Designing a minibinder for an HK97 gp10 family phage protein

The surface covered in this study combines several helices, bearing both hydrophobic and charged side chains, with a neighbouring stretch of beta strand. It belongs to the target, an HK97 gp10 family phage protein from Lacrimispora amygdalina. All structures and outcomes here are computed predictions, and real binding may differ.

Target sequence: MEVEINFKEQIESIDEMLRSLPESMQTEEKKFLRKTGAAIKNNVVRYLRRSGIESRLEEDPKNYDGSRPYVHIKDDVKFTVKKNKQGDNYVSIKGGKYTGYKWGFLNDGHIARDGRTFIQGTKFMERSLQASQGDIDTALNDIMKKVVQ

Starting minibinder, 63 residues: DRRLERLLRELAASDYFARVVAKIRIKIYGDGGRVVVSVDRLARRARRRFNEALRELEEYLRR

Backbone model:
């Protein structure tokens, strides 16, 4: 009798603890994605800083007065935490409206204006993700420690 | 019974993260959209932590 009563209370306490974990994990999931996005963005910026590539908001070069802001490709990087149609969370790192259209050419390479010369891509997207793996591992480990201990 | 609670909490958290990490997509793209997804290392780490917690629980229960 006594053992059954004590065991039942322990099971109920454990069950209550287990029910609370999914909510804590959802909060930590978003925090993890934000840390991951920031780490990847930082590495993207580092690679793009060395590119020397800039974009101008030039719709009509004849009317450009030199006062409109230049947007260096390194300064036009965004990250956002989103959900897809299936409800899965993800983090998106992308180029902004001023220079984002250049990312494909810079990353993968392109044929030069002469139509013959291939300009090799930098693979900055893949390199940035690879360079971020240590920070991502650290962020995951830290969050797991927080919610277990 | 603190040890049992810790082991069960670690097991549940590790299982949840293993499932969640497997569903998380890290996308790096510019205009026109390009998905670069590489979470295999993170998923394997979460799975290893789960296996470690399971072994500890099994050992605890054999006492």
């Amino acid at each position: 009798m006594e053992v059954e009563i004590n065991f039942k209370e322990q099971i109920e306490s454990i069950d209550e603890m287990l029910r609370s974990l999914p909510e804590s994990m959802q909060t930590e999931e978003k925090k993890f994605l934000r840390k991951t996005g920031a780490a990847i963005k930082n590495n993207v910026v580092r690679y793009l800083r060395r590119s020397g590539i800039e974009s101008r908001l030039e719709e009509d070069p004849k009317n450009y007065d030199g006062s409109r802001p230049y947007v260096h490709i390194k300064d036009d990087v965004k990250f956002t935490v989103k959900k897809n149609k299936q409800g899965d969370n993800y983090v998106s790192i992308k180029g902004g409206k001023y220079t984002g259209y250049k990312w494909g050419f810079l990353n993968d390479g392109h044929i030069a204006r002469d139509g013959r010369t291939f300009i090799q891509g930098t693979k900055f997207m893949e390199r940035s993700l690879q360079a971020s793996q240590g920070d991502i591992d650290t962020a995951l480990n830290d969050i797991m420690k927080k919610v277990v201990q | 019974d603190r040890r049992l609670e810790r082991l069960l909490r670690e097991l549940a958290a590790s299982d949840y993260f293993a499932r969640v990490v497997a569903k998380i997509r890290i996308k790096i793209y510019g205009d026109g959209g390009r998905v670069v997804v590489s979470v295999d290392r993170l998923a394997r780490r979460a799975r290893r932590r789960f296996n470690e917690a399971l072994r500890e629980l099994e050992e605890y229960l054999r006492r």

The starting design has no reliably predicted position on the target. It serves as the first current lead, the design from which each candidate is made and against which it is judged.

Problem 1. What does K23A, in the binder's first helix, do?

Solution. It is expected to reduce affinity and is dropped. Alanine removes a long, positive side chain, but neither version docks convincingly, so contacts cannot explain the loss.

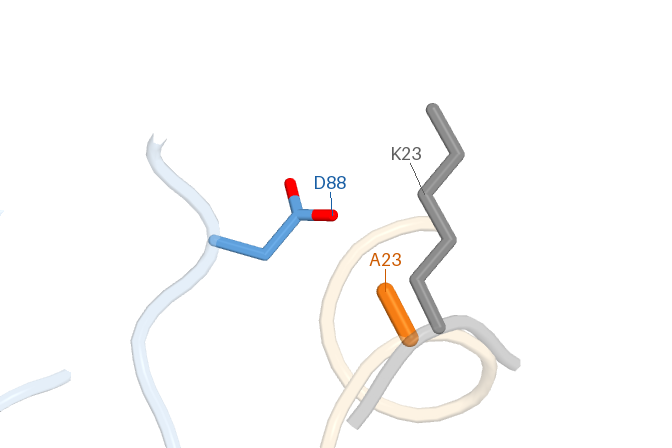
Binder edit K23A near target D88, with the old side chain gray, the new one orange and the target residue blue. Dashes in these pictures mark polar contacts in a single prediction; the text counts only contacts that most of the models share.

Problem 2. How does the binder fare with I24F, in the loop after its first helix, and Y29L, in its first strand?

Solution. The pair is expected to reduce affinity, so the current lead stays. One position gains an aromatic ring and the other loses one, but placement remains uncertain and the cause is unclear.

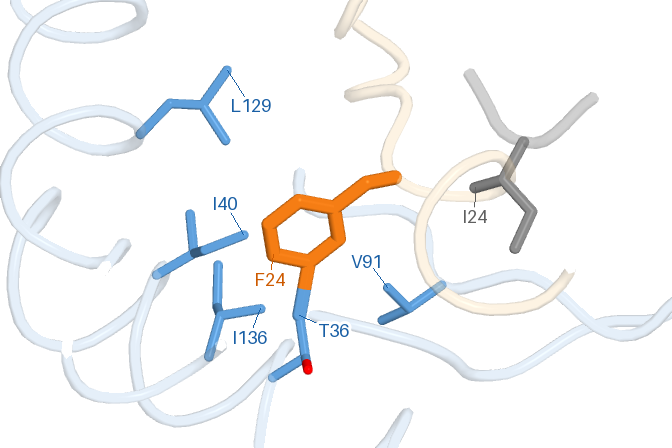
Binder edit I24F near target T36, I40, V91, L129 and I136, with the old binder laid onto the new pose.

Problem 3. What follows from R9Y and F17A, both in the binder's first helix?

Solution. Predicted affinity is about unchanged, and the edits are not kept. With no dependable pose before or after, this says little about either position.

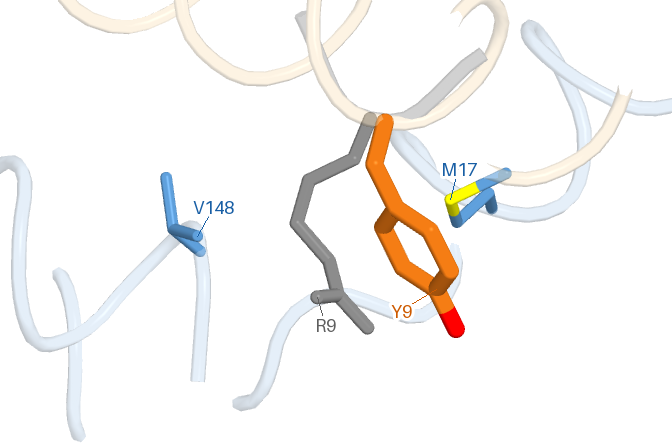
Binder edit R9Y near target M17 and V148, with the old binder laid onto the new pose.

Problem 4. What if the binder's first strand takes I26P and G30Q?

Solution. This candidate is expected to reduce affinity and is set aside. Proline lacks the backbone NH used in strand pairing, a possible cause, though no trustworthy contacts are available to check.

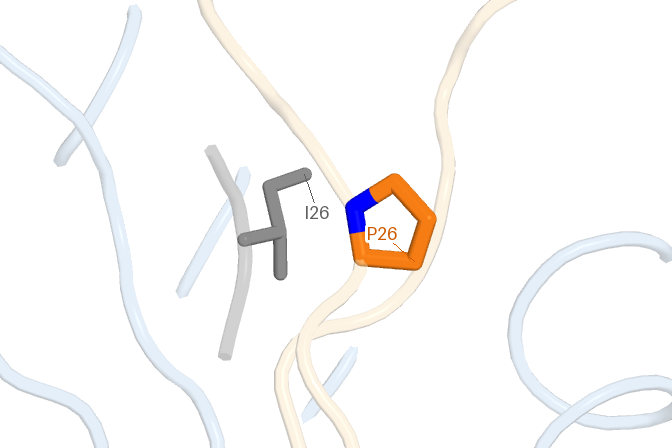
Binder edit I26P, with the old binder laid onto the new pose.

Problem 5. What comes of A13V and S14Y in the binder's first helix, with Y29E in its first strand?

Solution. Together they are expected to enhance affinity greatly, and the candidate becomes the current lead. A confident pose now appears. Binder V13 rests on target V147 and V148, and binder Y14 on target M144 and V148. Binder E29 hydrogen bonds to target S92 and pairs its backbone with target I93. The larger helix side chains plausibly cover a hydrophobic patch that alanine and serine could not, though this candidate cannot divide the credit among its edits.

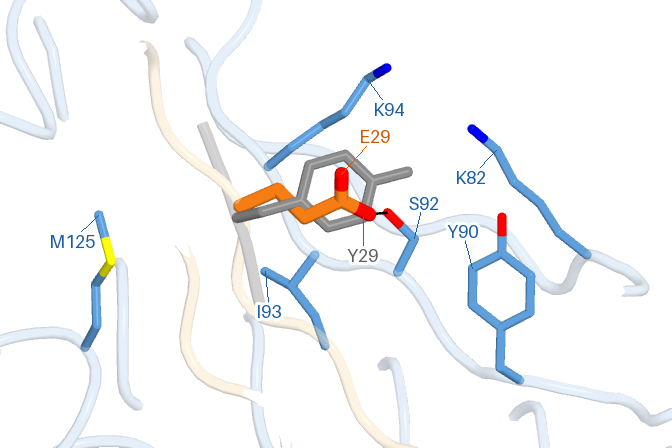
Binder edit Y29E with target K82, Y90, S92, I93, K94 and M125.

Problem 6. What is the effect of R9H in the binder's first helix?

Solution. This edit is expected to reduce affinity sharply and is discarded. Binder R9 lies against target M17 and V148, whereas with histidine the whole pose becomes uncertain. Arginine's reach or charge probably helps hold the helix in place.

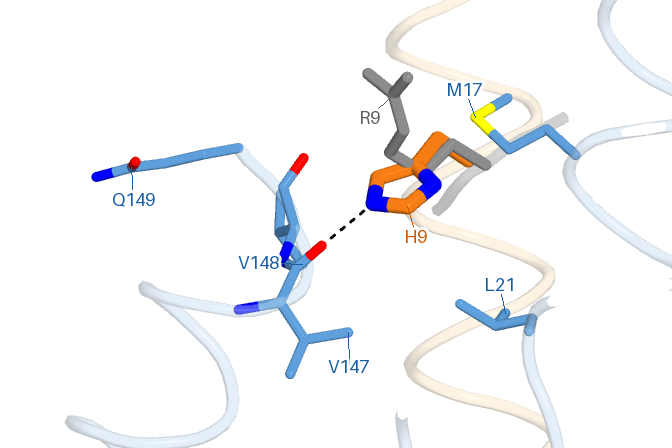
Binder edit R9H with target M17, L21, V147, V148 and Q149.

Problem 7. How do E5N and V13A in the binder's first helix combine with I24V in the following loop?

Solution. They are expected to reduce affinity greatly, and none is kept. In the current lead, binder E5 has no steady partner, binder V13 touches target V147 and V148, and binder I24 touches target F32 and L33. The candidate has no reliable pose. Trimming two hydrophobic contacts at once is a likely reason, but no edit is isolated.

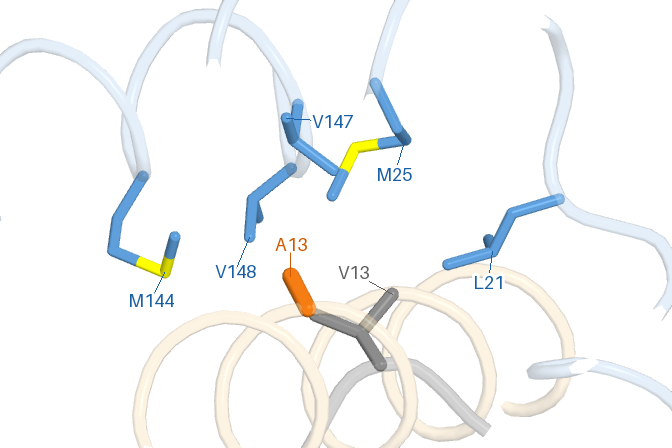
Binder edit V13A with target L21, M25, M144, V147 and V148.

Problem 8. What happens with V13I and K23R in the binder's first helix?

Solution. The combination is expected to reduce affinity, leaving the current lead in place. Isoleucine meets target V147 and V148 just as valine does, while arginine keeps lysine's contact with target D88 and adds a salt bridge to it. These contacts do not explain the decline, a reminder that an extra salt bridge guarantees nothing.

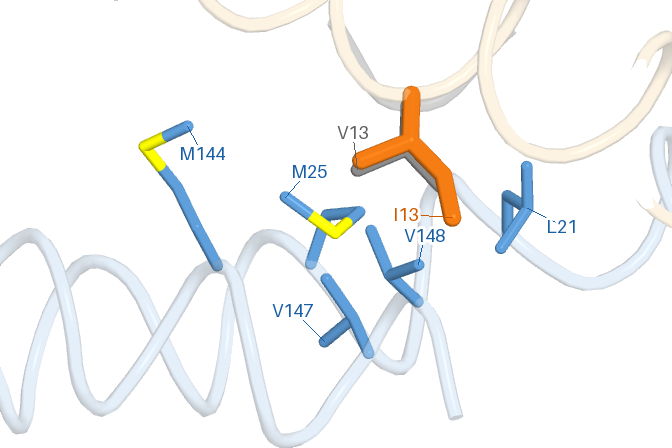
Binder edit V13I with target L21, M25, M144, V147 and V148.

Problem 9. What does K27V do in the binder's first strand?

Solution. It is expected to enhance affinity and joins the current lead. Lysine's contact with target Y90 disappears, but the backbone hydrogen bonds to target V91 and I93 persist. Beta-branched valine favors a strand conformation, so it may steady this pairing. Elsewhere, binder R9 gains a hydrogen bond to the backbone of target Q149 and binder V13 reaches target M25, while some other packing is lost.

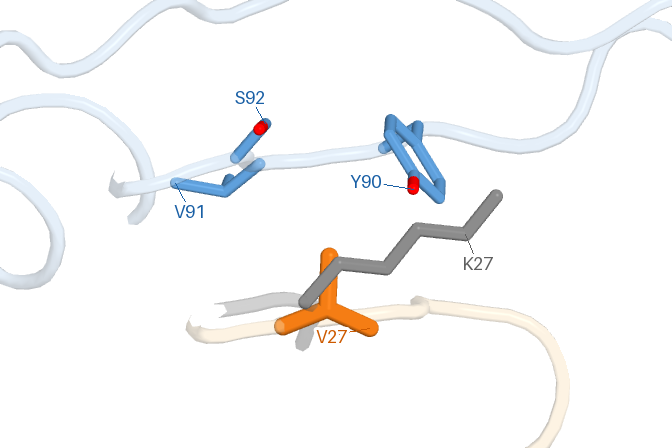
Binder edit K27V with target Y90, V91 and S92.

Problem 10. What results from R25N and V35N, in the binder's first and second strands?

Solution. These edits are expected to reduce affinity and are left behind. The pose shifts, with binder N25 keeping arginine's backbone bond to target V91 and adding one to target I93. Binder V35 sits against target M125, E126 and L129, but asparagine there finds no lasting contact. A polar amide probably suits that largely hydrophobic patch poorly, although R25N may contribute.

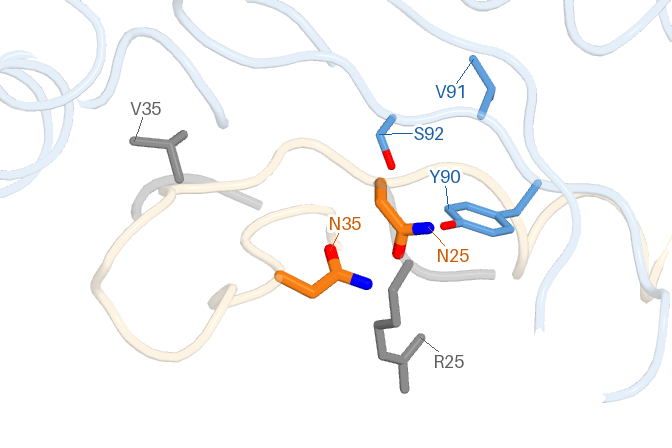
Binder edits R25N and V35N with target Y90, V91 and S92, the old binder laid onto the new pose.

Problem 11. How does the binder respond to R9F and Y16F in its first helix?

Solution. A large reduction in affinity is expected, so the current lead stands. Binder R9 lies along target M17, L21, V148 and Q149 and hydrogen bonds to the backbone of target V147, V148 and Q149. Binder Y16 touches target M25 and hydrogen bonds to target E29. After the edits, the binder cannot be placed confidently. Phenylalanine's side chain can make none of those hydrogen bonds, so either edit could be responsible.

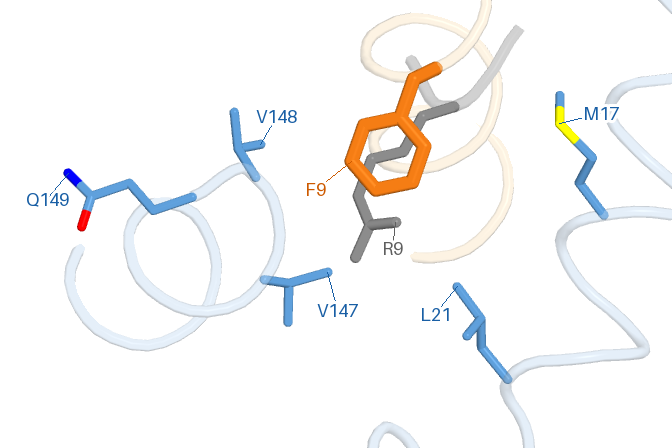
Binder edit R9F with target M17, L21, V147, V148 and Q149.

Problem 12. What about Y14V in the binder's first helix, with G32R in the loop between its strands?

Solution. The candidate is expected to reduce affinity markedly and is dropped. Binder Y14 spans target M144 and V148, while valine reaches only M144. Binder G32 grazes target D108, whereas arginine lies against target G104 and F105. Lost coverage by the ring may outweigh the new loop contacts, but the arginine could also be unfavorable.

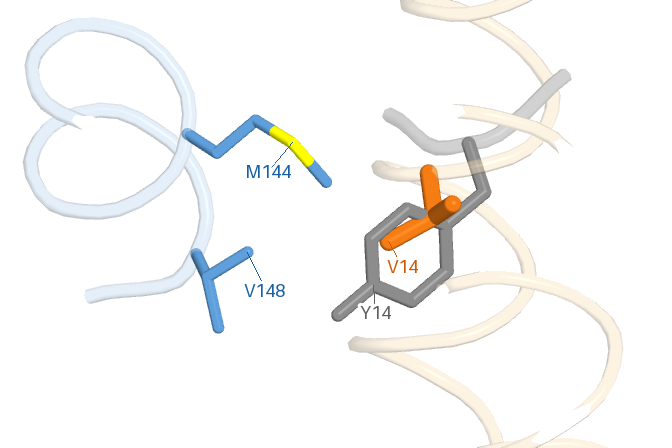
Binder edit Y14V with target M144 and V148.

Problem 13. What do E10K, in the binder's first helix, and V35L, in its second strand, do together?

Solution. They are expected to enhance affinity, and both enter the current lead. Binder position 10 touches target V148 with either charge. Binder L35 keeps valine's contacts with target M125 and E126 but gives up target L129. Elsewhere, binder F17 gains packing against target M25 and E29. The helix may be better seated, though the local contacts offer no clear explanation.

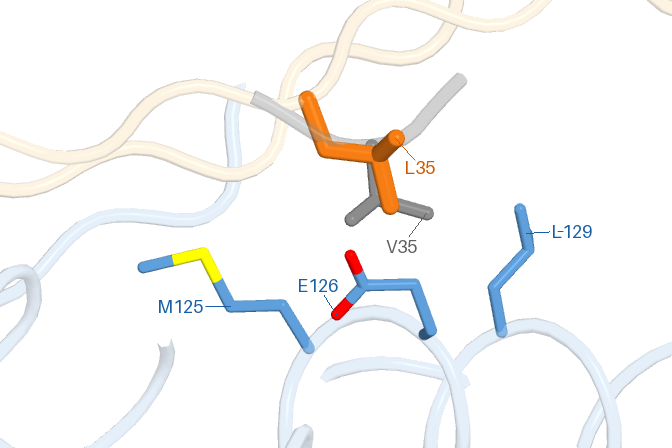
Binder edit V35L with target M125, E126 and L129.

Problem 14. What is the effect of Y14S in the binder's first helix?

Solution. On its own, it is expected to reduce affinity greatly, so tyrosine stays. Where tyrosine covers target M144 and V148, serine only brushes M144. This single edit isolates the position and suggests that the patch needs a large side chain, consistent with the candidate carrying Y14V.

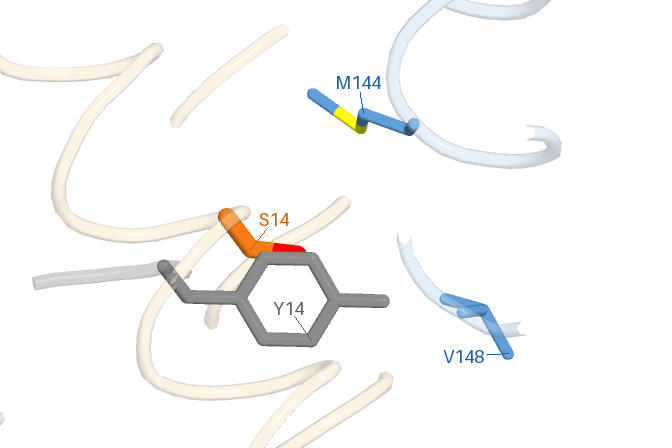
Binder edit Y14S with target M144 and V148.

Problem 15. What happens when G33S, in the binder's second strand, accompanies A46Y, in its second helix?

Solution. The pair is expected to reduce affinity and is not adopted. Both original residues make only glancing contact. Binder S33 hydrogen bonds to target D108 and meets target M125, while binder Y46 lies on target L140 and M144. However, binder R9 loses its contact with target L21 and its bond to the backbone of target Q149. The added bulk may disturb the fit elsewhere.

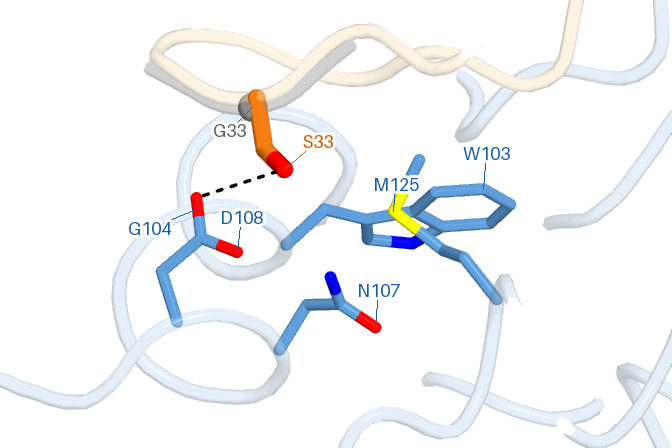
Binder edit G33S with target W103, G104, N107, D108 and M125.

Problem 16. How does the binder fare with V20A in its first helix and I24N in the following loop?

Solution. This candidate is expected to enhance affinity and becomes the current lead. Alanine keeps valine's contact with target E29. Binder I24 rests on target F32 and L33, whereas asparagine retains the L33 contact and hydrogen bonds to target E29 and the backbone of target N89. Binder F17 also gains contact with target E28 and L140. The amide may satisfy polar groups that isoleucine cannot, and alanine may allow a closer fit, but their effects are not separated.

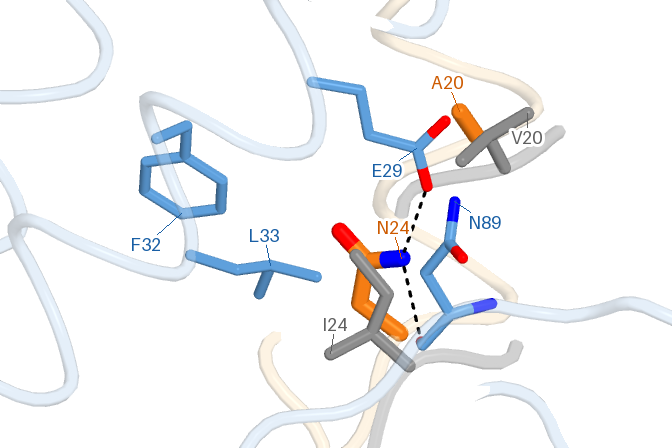
Binder edits I24N and V20A with target E29, F32, L33 and N89.

Candidate 16 is the best design overall, carrying E10K, A13V, S14Y, V20A, I24N, K27V, Y29E and V35L. Its interface is confidently predicted, and its expected affinity is far above that of the start.

Final sequence: DRRLERLLRKLAVYDYFARAVAKNRIVIEGDGGRLVVSVDRLARRARRRFNEALRELEEYLRR

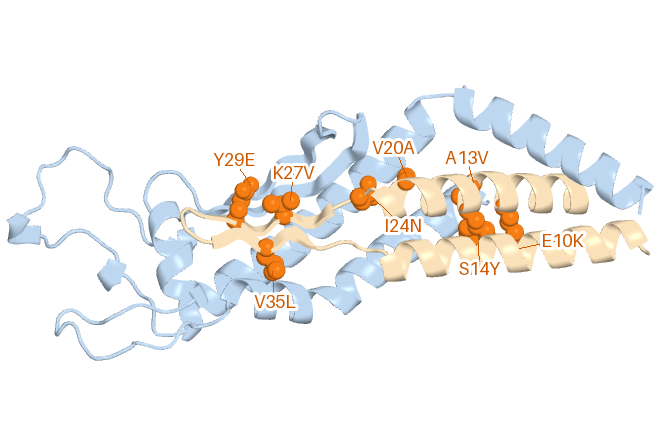
The final complex, with the target pale blue, the binder pale orange and side chains that differ from the start as orange spheres.

The predictions favor a binder helix that covers the target's hydrophobic C-terminal end. The clearest evidence supports a large ring such as tyrosine at binder position 14, over target M144 and V148, and arginine at position 9, bonding to the target's terminal backbone. Combined edits also support valine at binder position 13 and tyrosine at 16, which hydrogen bonds to target E29.

They also favor a binder strand paired with target V91, I93 and G95, with strand-forming valine at binder position 27. Less certainly, they favor a small binder residue at 20 together with asparagine at 24, glutamate at 29, and a hydrophobic side chain at 35 against target M125. Binder R41 and R45 form modelled salt bridges with target D137, though no edit tests them.

The predictions argue against shrinking binder position 14 or replacing binder R9 with a ring, and more tentatively against a polar residue at binder position 35 or added bulk at 33 and 46. They favor preserving the helix contacts and strand pairing over simply adding new contacts.